# Design review: a nanobody against a Bacillota helicase-domain protein

The target was the helicase superfamily 3 single-stranded DNA/RNA virus domain-containing protein from Bacillota.

Target sequence: MVNLLIGPKGTGKTQIMIDLANKAVKDCNGNVVFIKKSHQDTFNLSFDIRVICMDDYAKVTGADAYLGFIYGMLSANHDIEAVFIDGLLKHSGISSDHMPAFIEELKNISKNDNVDFYVSLSAEKDSLAGVDMTDCTLLN

Starting nanobody, numbered sequentially rather than by an antibody scheme: QLQLVESGGGLVQAGGSLRLSCTASGSTYEMGWFRQGPGKEREFVAVISGSGDSTYYVDSVKGRFTISRDNAKNTLYLQMNSLKSEDTAVYYCAARVRGGIRAPYWGKGTRVTVSS

Backbone model:
Amino acid sequence: MVNLLIGPKGTGKTQIMIDLANKAVKDCNGNVVFIKKSHQDTFNLSFDIRVICMDDYAKVTGADAYLGFIYGMLSANHDIEAVFIDGLLKHSGISSDHMPAFIEELKNISKNDNVDFYVSLSAEKDSLAGVDMTDCTLLN
Amino acid sequence: QLQLVESGGGLVQAGGSLRLSCTASGSTYEMGWFRQGPGKEREFVAVISGSGDSTYYVDSVKGRFTISRDNAKNTLYLQMNSLKSEDTAVYYCAARVRGGIRAPYWGKGTRVTVSS
Repeated sequence: MVNLLIGPKGTGKTQIMIDLANKAVKDCNGNVVFIKKSHQDTFNLSFDIRVICMDDYAKVTGADAYLGFIYGMLSANHDIEAVFIDGLLKHSGISSDHMPAFIEELKNISKNDNVDFYVSLSAEKDSLAGVDMTDCTLLN
Repeated sequence: QLQLVESGGGLVQAGGSLRLSCTASGSTYEMGWFRQGPGKEREFVAVISGSGDSTYYVDSVKGRFTISRDNAKNTLYLQMNSLKSEDTAVYYCAARVRGGIRAPYWGKGTRVTVSS
């Protein structure tokens, strides 16, 4: 399942993502990964959660590179059950033109690898009008 | 790989203070303190960002405990004031490092006993 949180900056999406990740790591038998942009902020995020800061991987930019990163992570770590991507548009370099295809591939990965995705986007909802919401859940 | 060594635990009377230290063998990003009381699960106490500019505390220690770090010394601190018997626990240092997907590193712990 691909779960989406979409809205303007400062609307509490990061705290919702943290709360969901903390619940998921308690409820699952595998691992939870939380992807964010920067090391500079800290949260009450459980230390049982694996944290990736994309500022450490500056060459990962654009849809294909980001998907390659996700494929590499999942192919090497078969015990991942949930992936949280906070602030995707802040660090991914994925244009709005490519976002529908990117979300479609996340749905394929979720089905094939039994991984739930949670993605927060600092954007107006109409800027993502091309996204097919079939097999997606809008959390806000 | 990364080693974390805690120190500063001991026996202290209620209302007293202790300062815990944790020295890392290399550079770290986010670091935290956790504790495990008798018969309890390990619980979050406090966390600090890699730069030291952002902190977070469990409600039961706010105003009494202060987390800090000295990155020149690769050392994390926990200043514990106004100690209560419920603060009795083994205190663990934990750290995240670059590389992301790995589990955080944990120290072996230092025991704090608060007597009445």

All structures and binding outcomes here were computed, not measured.

## CDR3, CDR2 and the target's loop and strand

Design 1 carried p.Tyr56Trp in the binder's CDR2 with p.Arg96Tyr and p.Gly100Lys in CDR3, and its predicted association was strongly disfavored relative to the starting nanobody, which remained the parent. Binder Arg96 had hydrogen-bonded to the backbone of target Ser46 and Ile49 while lying against Phe47 and Val51. Tyrosine probably could not reproduce those bonds, but no reliable pose emerged, and any of the replacements could have contributed.

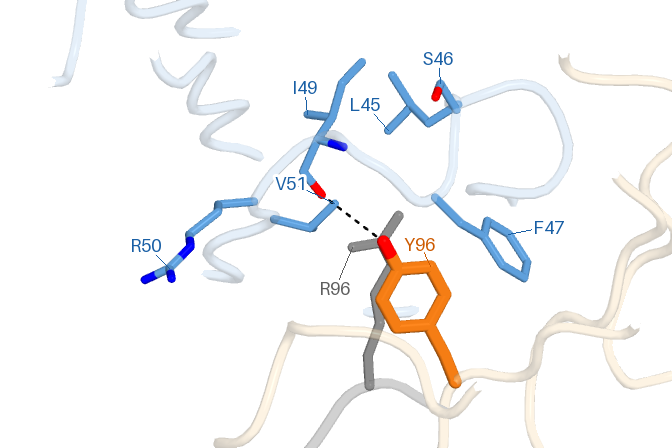
Replacement p.Arg96Tyr near target Ser46, Phe47 and Ile49, with the old side chain gray, the new one orange and target residues blue. Each close-up shows one of several predicted models, with close polar atoms joined by dashes; the text follows the consensus of the predictions, so the two can differ.

In design 2, the CDR3 replacements p.Gly100Ser and p.Arg102Tyr destabilized the modelled complex and were not kept. Both original residues had only grazed the target strand around Arg50. The variant could not be placed with confidence, so contacts did not explain the decline.

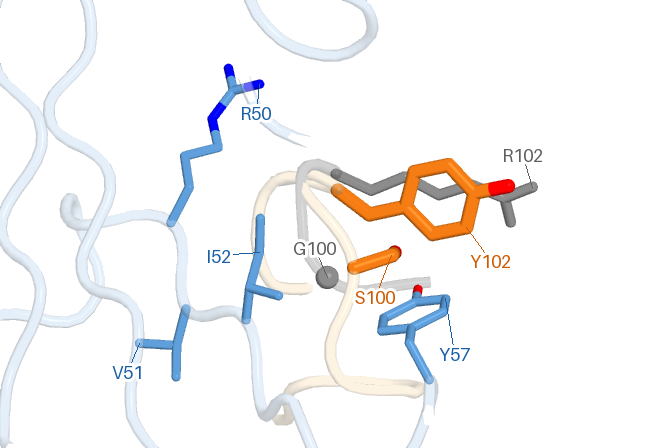
Replacements p.Gly100Ser and p.Arg102Tyr near target Arg50, Val51, Ile52 and Tyr57.

After p.Ser54Lys and p.Arg102Ser, design 3 was predicted to bind far worse than the parent. Binder Ser54 in CDR2 had rested against target Asp41 and hydrogen-bonded to the Thr42 backbone. A long lysine may have fitted poorly there despite the nearby acid, though the discarded variant gave no dependable pose.

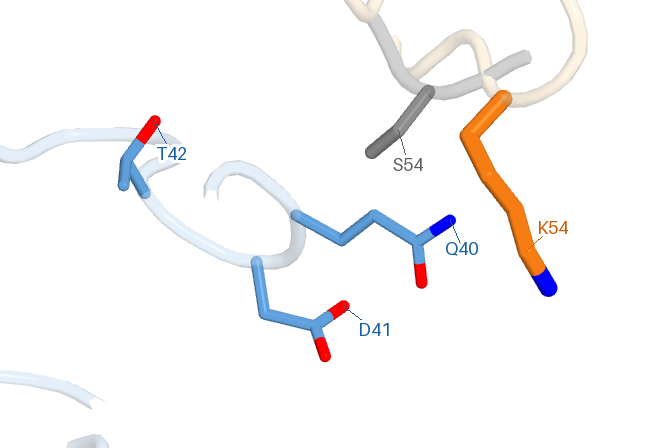
Replacement p.Ser54Lys beside target Gln40, Asp41 and Thr42.

With p.Ile101Gly and p.Pro104Gly in CDR3, predicted binding improved, and design 4 became the parent. Binder Ile101 had packed against target Val33 and Met73, and binder Pro104 against target Phe47. Now the Gly101 backbone hydrogen-bonded to target Arg50, and the Gly104 backbone to that of target Phe47. Binder Trp106 gained a bond to target Asp48, while binder Ser54 lost its hold. Glycine's flexibility plausibly let the main chain settle closer to the target.

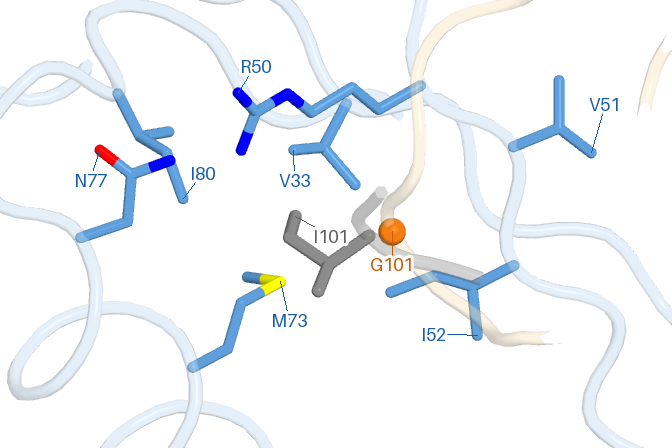
Replacement p.Ile101Gly with target Val33, Arg50 and Met73.

Introducing p.Gly101Leu and p.Gly104Ala at the same positions brought a decline in predicted binding, so design 5 was dropped. Binder Leu101 kept the backbone bond to target Arg50, but Ala104 merely packed against target Phe47 without bonding to it. A salt bridge from binder Glu41 to target Lys26 also disappeared. Even a methyl group at 104 may have hindered backbone pairing, although it was not tested alone.

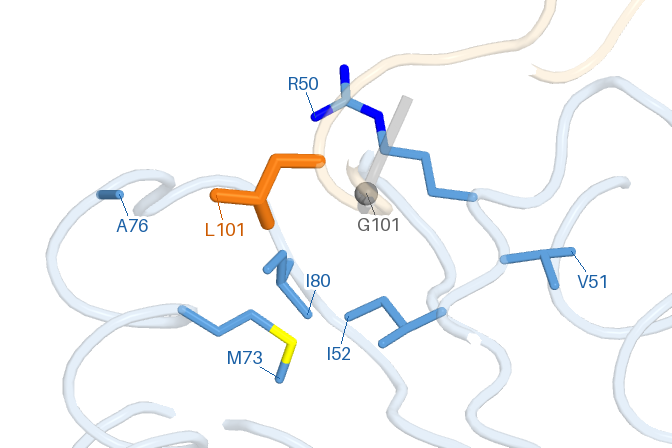
Replacement p.Gly101Leu near target Arg50, Ile52 and Met73.

Design 6 revisited p.Gly100Ser and p.Arg102Tyr, and its computed association was favored over the parent, which it replaced. Binder Tyr102 hydrogen-bonded to target His39 and Asp56, packed against His39 and Val51, and paired backbones with Val51, where arginine had made little contact. The backbone bond from binder position 100 moved from target Tyr57 to Arg50, and those from binder Gly101 and Gly104 were lost. The same pair had hurt in design 2, so its benefit depended on the new glycines, perhaps through their flexibility.

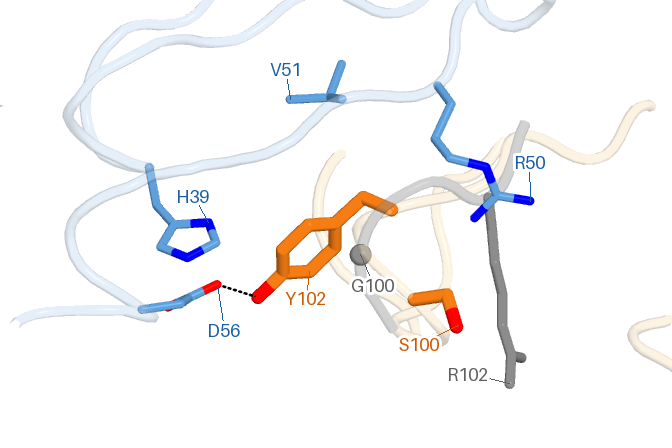
Replacements p.Arg102Tyr and p.Gly100Ser with target His39, Arg50, Val51 and Asp56, the old binder overlaid on the new pose.

## The surface facing target Thr42 to Phe47

Design 7 combined p.Glu30Phe in CDR1 with p.Arg96Phe and p.Gly101Val, greatly destabilizing the predicted complex, and was set aside. Binder Glu30 and Arg96 had both touched target Phe47. The variant adopted a different pose, with all three new residues against target Tyr71. Adding hydrophobic surface while removing arginine's hydrogen bonds may have drawn it to another patch.

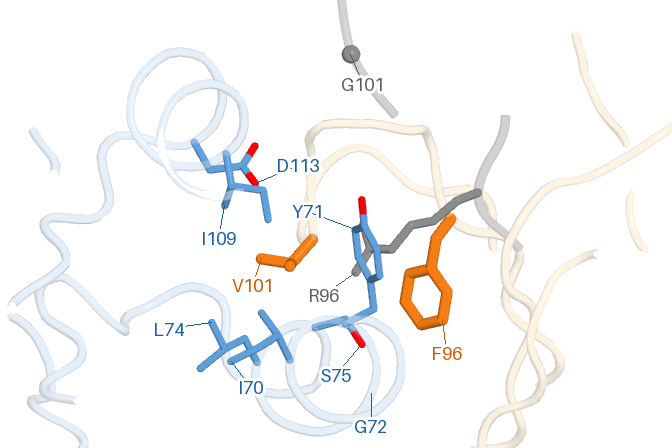
Replacements p.Gly101Val and p.Arg96Phe near target Tyr71, Ser75 and Asp113, the old binder overlaid on the new pose.

Expected binding after p.Tyr56Trp and p.Gly101Ala, in design 8, was far worse than the parent's. Binder Tyr56 had leaned on target Asn44, and binder Gly101 had skimmed the target's Arg50 strand. A larger ring or a stiffer CDR3 could have been responsible, but there was no trustworthy pose to distinguish them.

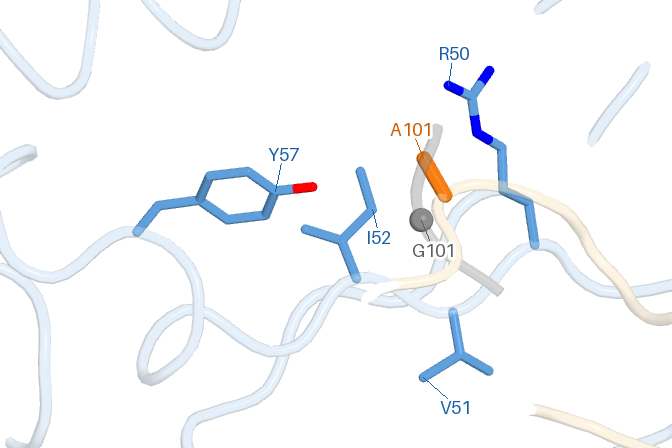
Replacement p.Gly101Ala near target Arg50, Val51, Ile52 and Tyr57.

With p.Ser49Leu in CDR2, p.Arg96Gln and p.Gly104Val, modelled binding worsened sharply in design 9. Binder Ser49 and Gly104 had only brushed target Thr42 and Phe47, respectively. Glutamine, shorter than arginine and uncharged, may have failed to reach the target backbone from position 96, though the pose was unresolved.

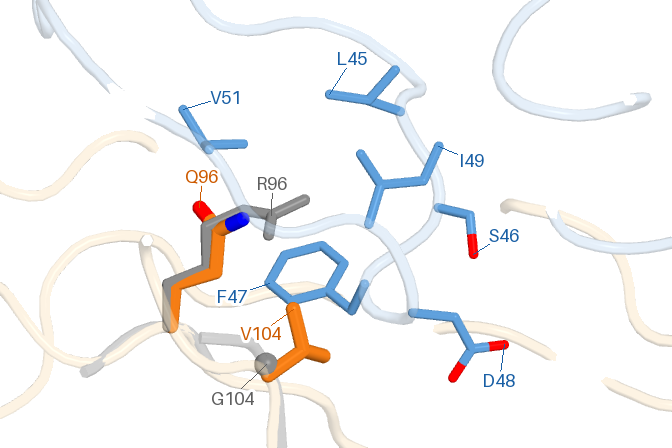
Replacements p.Arg96Gln and p.Gly104Val near target Ser46, Phe47 and Ile49, superposed on the earlier pose.

Design 10 introduced p.Met31Trp at the end of CDR1 with p.Ala94Met and p.Ala95Tyr at the base of CDR3, giving a steep decline in predicted binding. Binder Ala94 had packed against target Phe47, which the other two scarcely reached. No convincing pose remained, and the added bulk may have crowded that ring or disturbed the nanobody's core. Design 6 was still the parent.

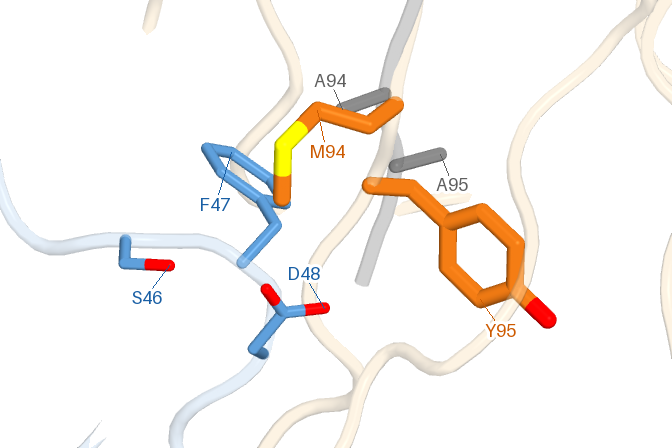
Replacements p.Ala94Met and p.Ala95Tyr near target Ser46, Phe47 and Asp48, superposed on the earlier pose.

## Target His39, Asp56 and the adjoining loop

For design 11, carrying p.Gly32Ala just after CDR1 and p.Tyr102Ser, predicted association was strongly disfavored relative to the parent. Binder Ala32 gained packing against target Phe47, but Ser102 lost the tyrosine's contacts with target His39, Val51 and Asp56. Serine was probably too short to span that site, and new contacts elsewhere did not compensate.

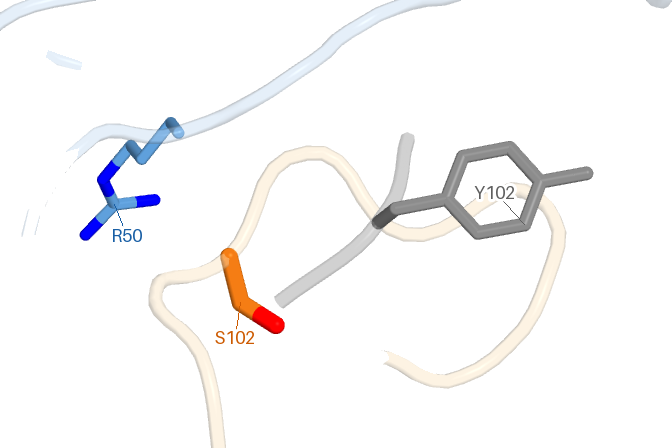
Replacement p.Tyr102Ser beside target Arg50, the old binder overlaid on the new pose.

In design 12, p.Ser54His, p.Ala94Asp and p.Tyr102Arg severely destabilized the computed complex. Binder Ser54 had been marginal in the parent, so likelier causes were a charge at 94 beside the nonpolar target Phe47 and the loss of tyrosine's bonds at 102. The pose was too uncertain to confirm either.

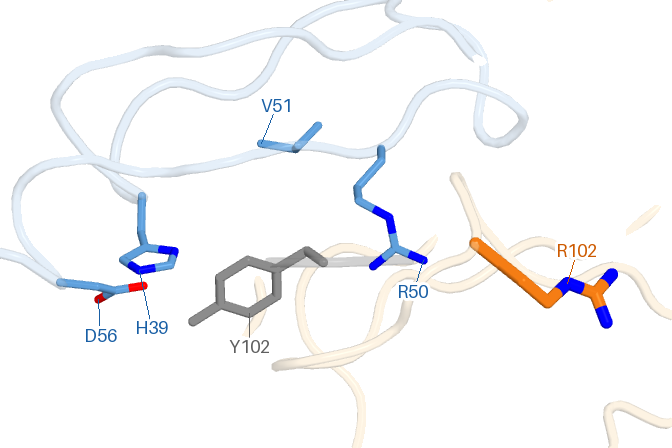
Replacement p.Tyr102Arg near target His39, Val51 and Asp56, superposed on the earlier pose.

After p.Ser49Thr and p.Tyr56Arg in CDR2, design 13 was expected to bind far worse than the parent. Locally, binder Thr49 gained packing against target Phe43, and binder Arg56 hydrogen-bonded to target Asn44 where tyrosine had packed. However, binder Tyr102 lost its bond to target Asp56, and binder Trp106 its packing against target Asp48. Those distant losses may have outweighed the local gains.

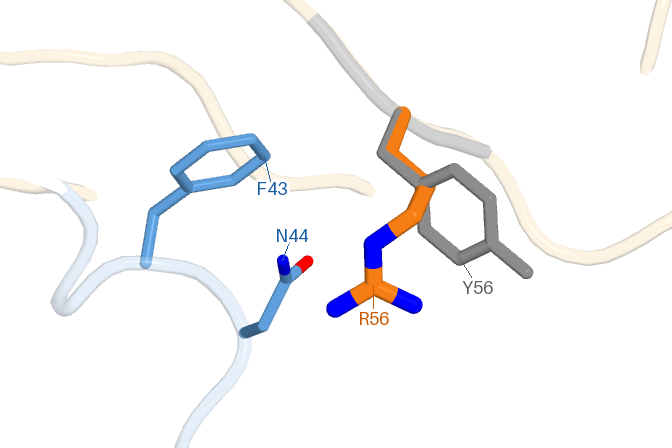
Replacement p.Tyr56Arg with target Phe43 and Asn44, the old binder overlaid on the new pose.

Predicted binding with p.Met31Tyr and the CDR3 replacement p.Arg98Lys worsened greatly in design 14. Binder position 31 stayed at the fringe of target Phe47. Binder Arg98 had formed a salt bridge with target Asp56, which lysine hardly reached, and Trp106 again lost packing against target Asp48. The missing bridge or an awkward ring at 31 could have caused the drop.

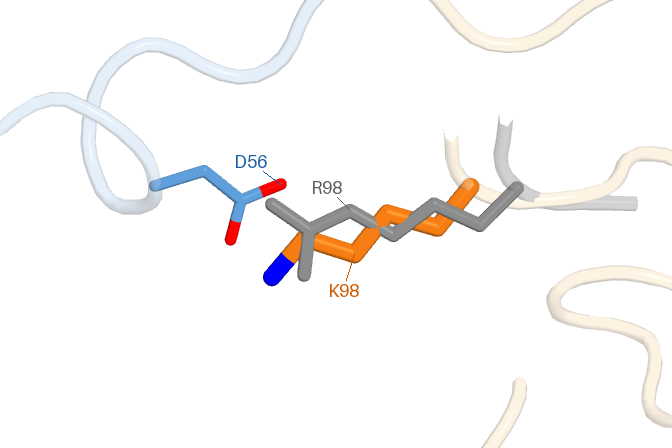
Replacement p.Arg98Lys beside target Asp56.

Introducing p.Arg96Lys, p.Ser100Gly and p.Tyr102Asp in design 15 produced a large decline in modelled binding. All three original residues had made hydrogen bonds to the target. Lysine lacks arginine's forked array of donors and aspartate lacks tyrosine's ring, so several contacts may have failed together, although no credible pose showed this. The parent remained design 6.

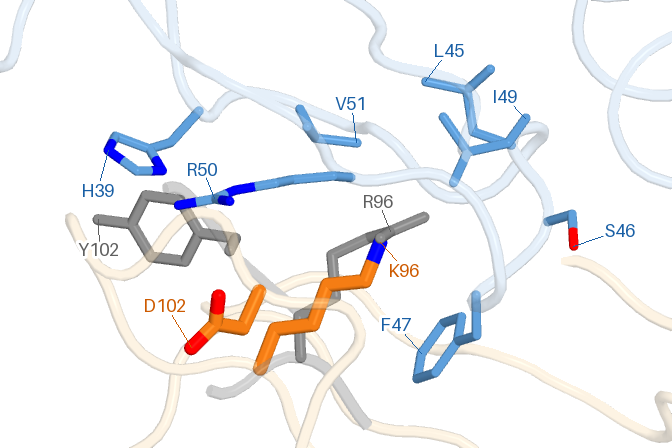
Replacements p.Arg96Lys and p.Tyr102Asp near target His39, Ser46, Phe47 and Val51.

Design 16 carried p.Gly52Asp in CDR2 with p.Arg98Lys and p.Gly99Arg in CDR3, and its predicted association was favored, making it the new parent. The pose shifted. Binder Lys98 packed against target His39 instead of bridging to Asp56, while binder Arg99 lost glycine's backbone bond to target Arg50. Position 52 made no lasting contact before or after. Binder Tyr29 gained a bond to the target His39 backbone, and binder Glu30 moved from target Phe47 to Thr42 and Phe43. Since design 14 also contained Lys98, the gain probably reflected the combination and its repositioning.

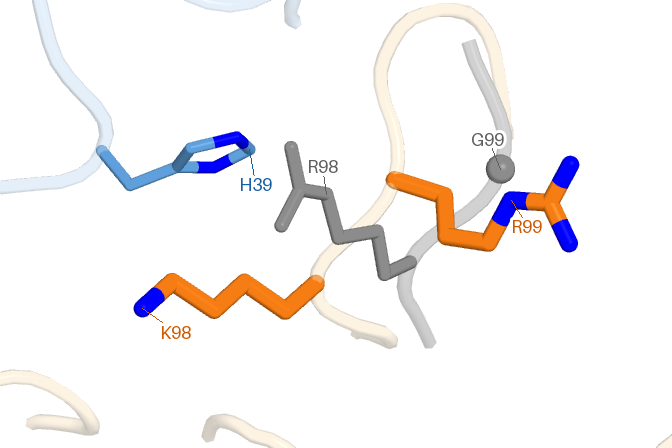
Replacements p.Arg98Lys and p.Gly99Arg beside target His39, the old binder overlaid on the new pose.

## The binder residues around target Phe47

In design 17, p.Met31Ala and p.Ser54Asn left the complex's predicted stability about unchanged and were not adopted. Binder position 31 still only grazed target Phe47, and position 54 still had no steady partner, which may explain the tolerance. Added packing by binder Glu30 and Ala103 brought no clear benefit.

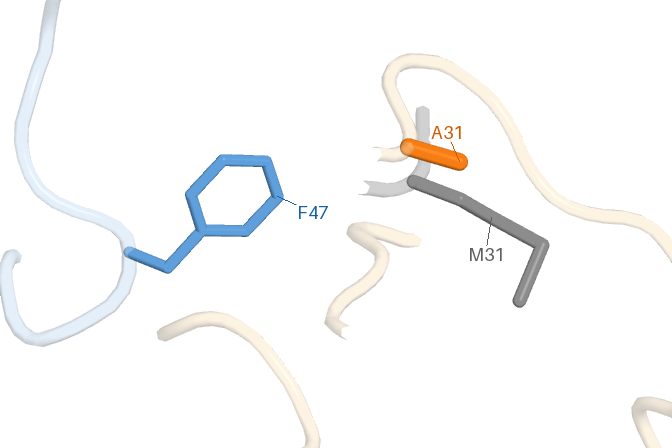
Replacement p.Met31Ala near target Phe47.

After p.Ala94Met and p.Tyr102Trp, computed binding of design 18 was far worse than the parent's. Binder Tyr102 touched the target only lightly in this parent, whereas binder Ala94 still sat against target Phe47. Crowding at 94 would fit designs 10 and 12, but with no reliable pose, the tryptophan could not be excluded.

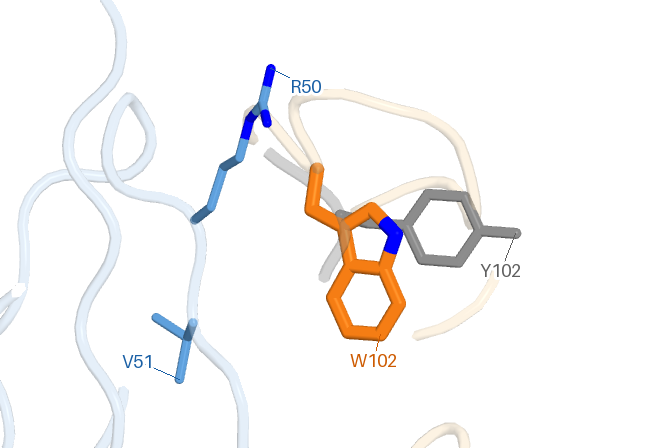
Replacement p.Tyr102Trp near target Arg50 and Val51.

## The whole interface

Design 16 was the best overall, with far better predicted binding than the start and a moderately confident modelled interface. It carried p.Gly52Asp, p.Arg98Lys, p.Gly99Arg, p.Gly100Ser, p.Ile101Gly, p.Arg102Tyr and p.Pro104Gly.

Final sequence: QLQLVESGGGLVQAGGSLRLSCTASGSTYEMGWFRQGPGKEREFVAVISGSDDSTYYVDSVKGRFTISRDNAKNTLYLQMNSLKSEDTAVYYCAARVKRSGYAGYWGKGTRVTVSS

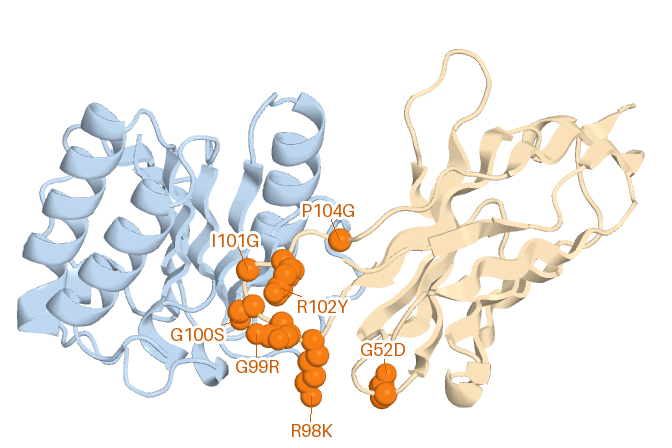
The final complex, with the target pale blue, the binder pale orange and side chains differing from the start as orange spheres.

The predictions favored surrounding target Phe47 with binder Phe34, Val47, Trp106 and a small Ala94. They also favored binder Arg96, which lay against that ring and finally bonded to the backbone of target Thr42, Leu45 and Ser46. Every design altering 94 or 96 fared far worse, though neither was changed alone. At the edges, binder Tyr29 and Lys98 met target His39, binder Glu30 bonded to target Thr42, and binder Arg42 and Trp106 held target Asp48.

Along CDR3, the models preferred small residues at 100, 101 and 104. Binder Ser100 bonded to target Asp56 and the Cys53 backbone, while binder Gly101 and Gly104 paired backbones with target Val51 and Phe47. Tyrosine at 102, together with Ser100, helped only once those glycines were present, and its contacts faded in the final pose. The predictions argued against bulk or charge at 94, larger residues at 101 and 104, and clusters of new hydrophobic side chains that might draw the nanobody to another patch.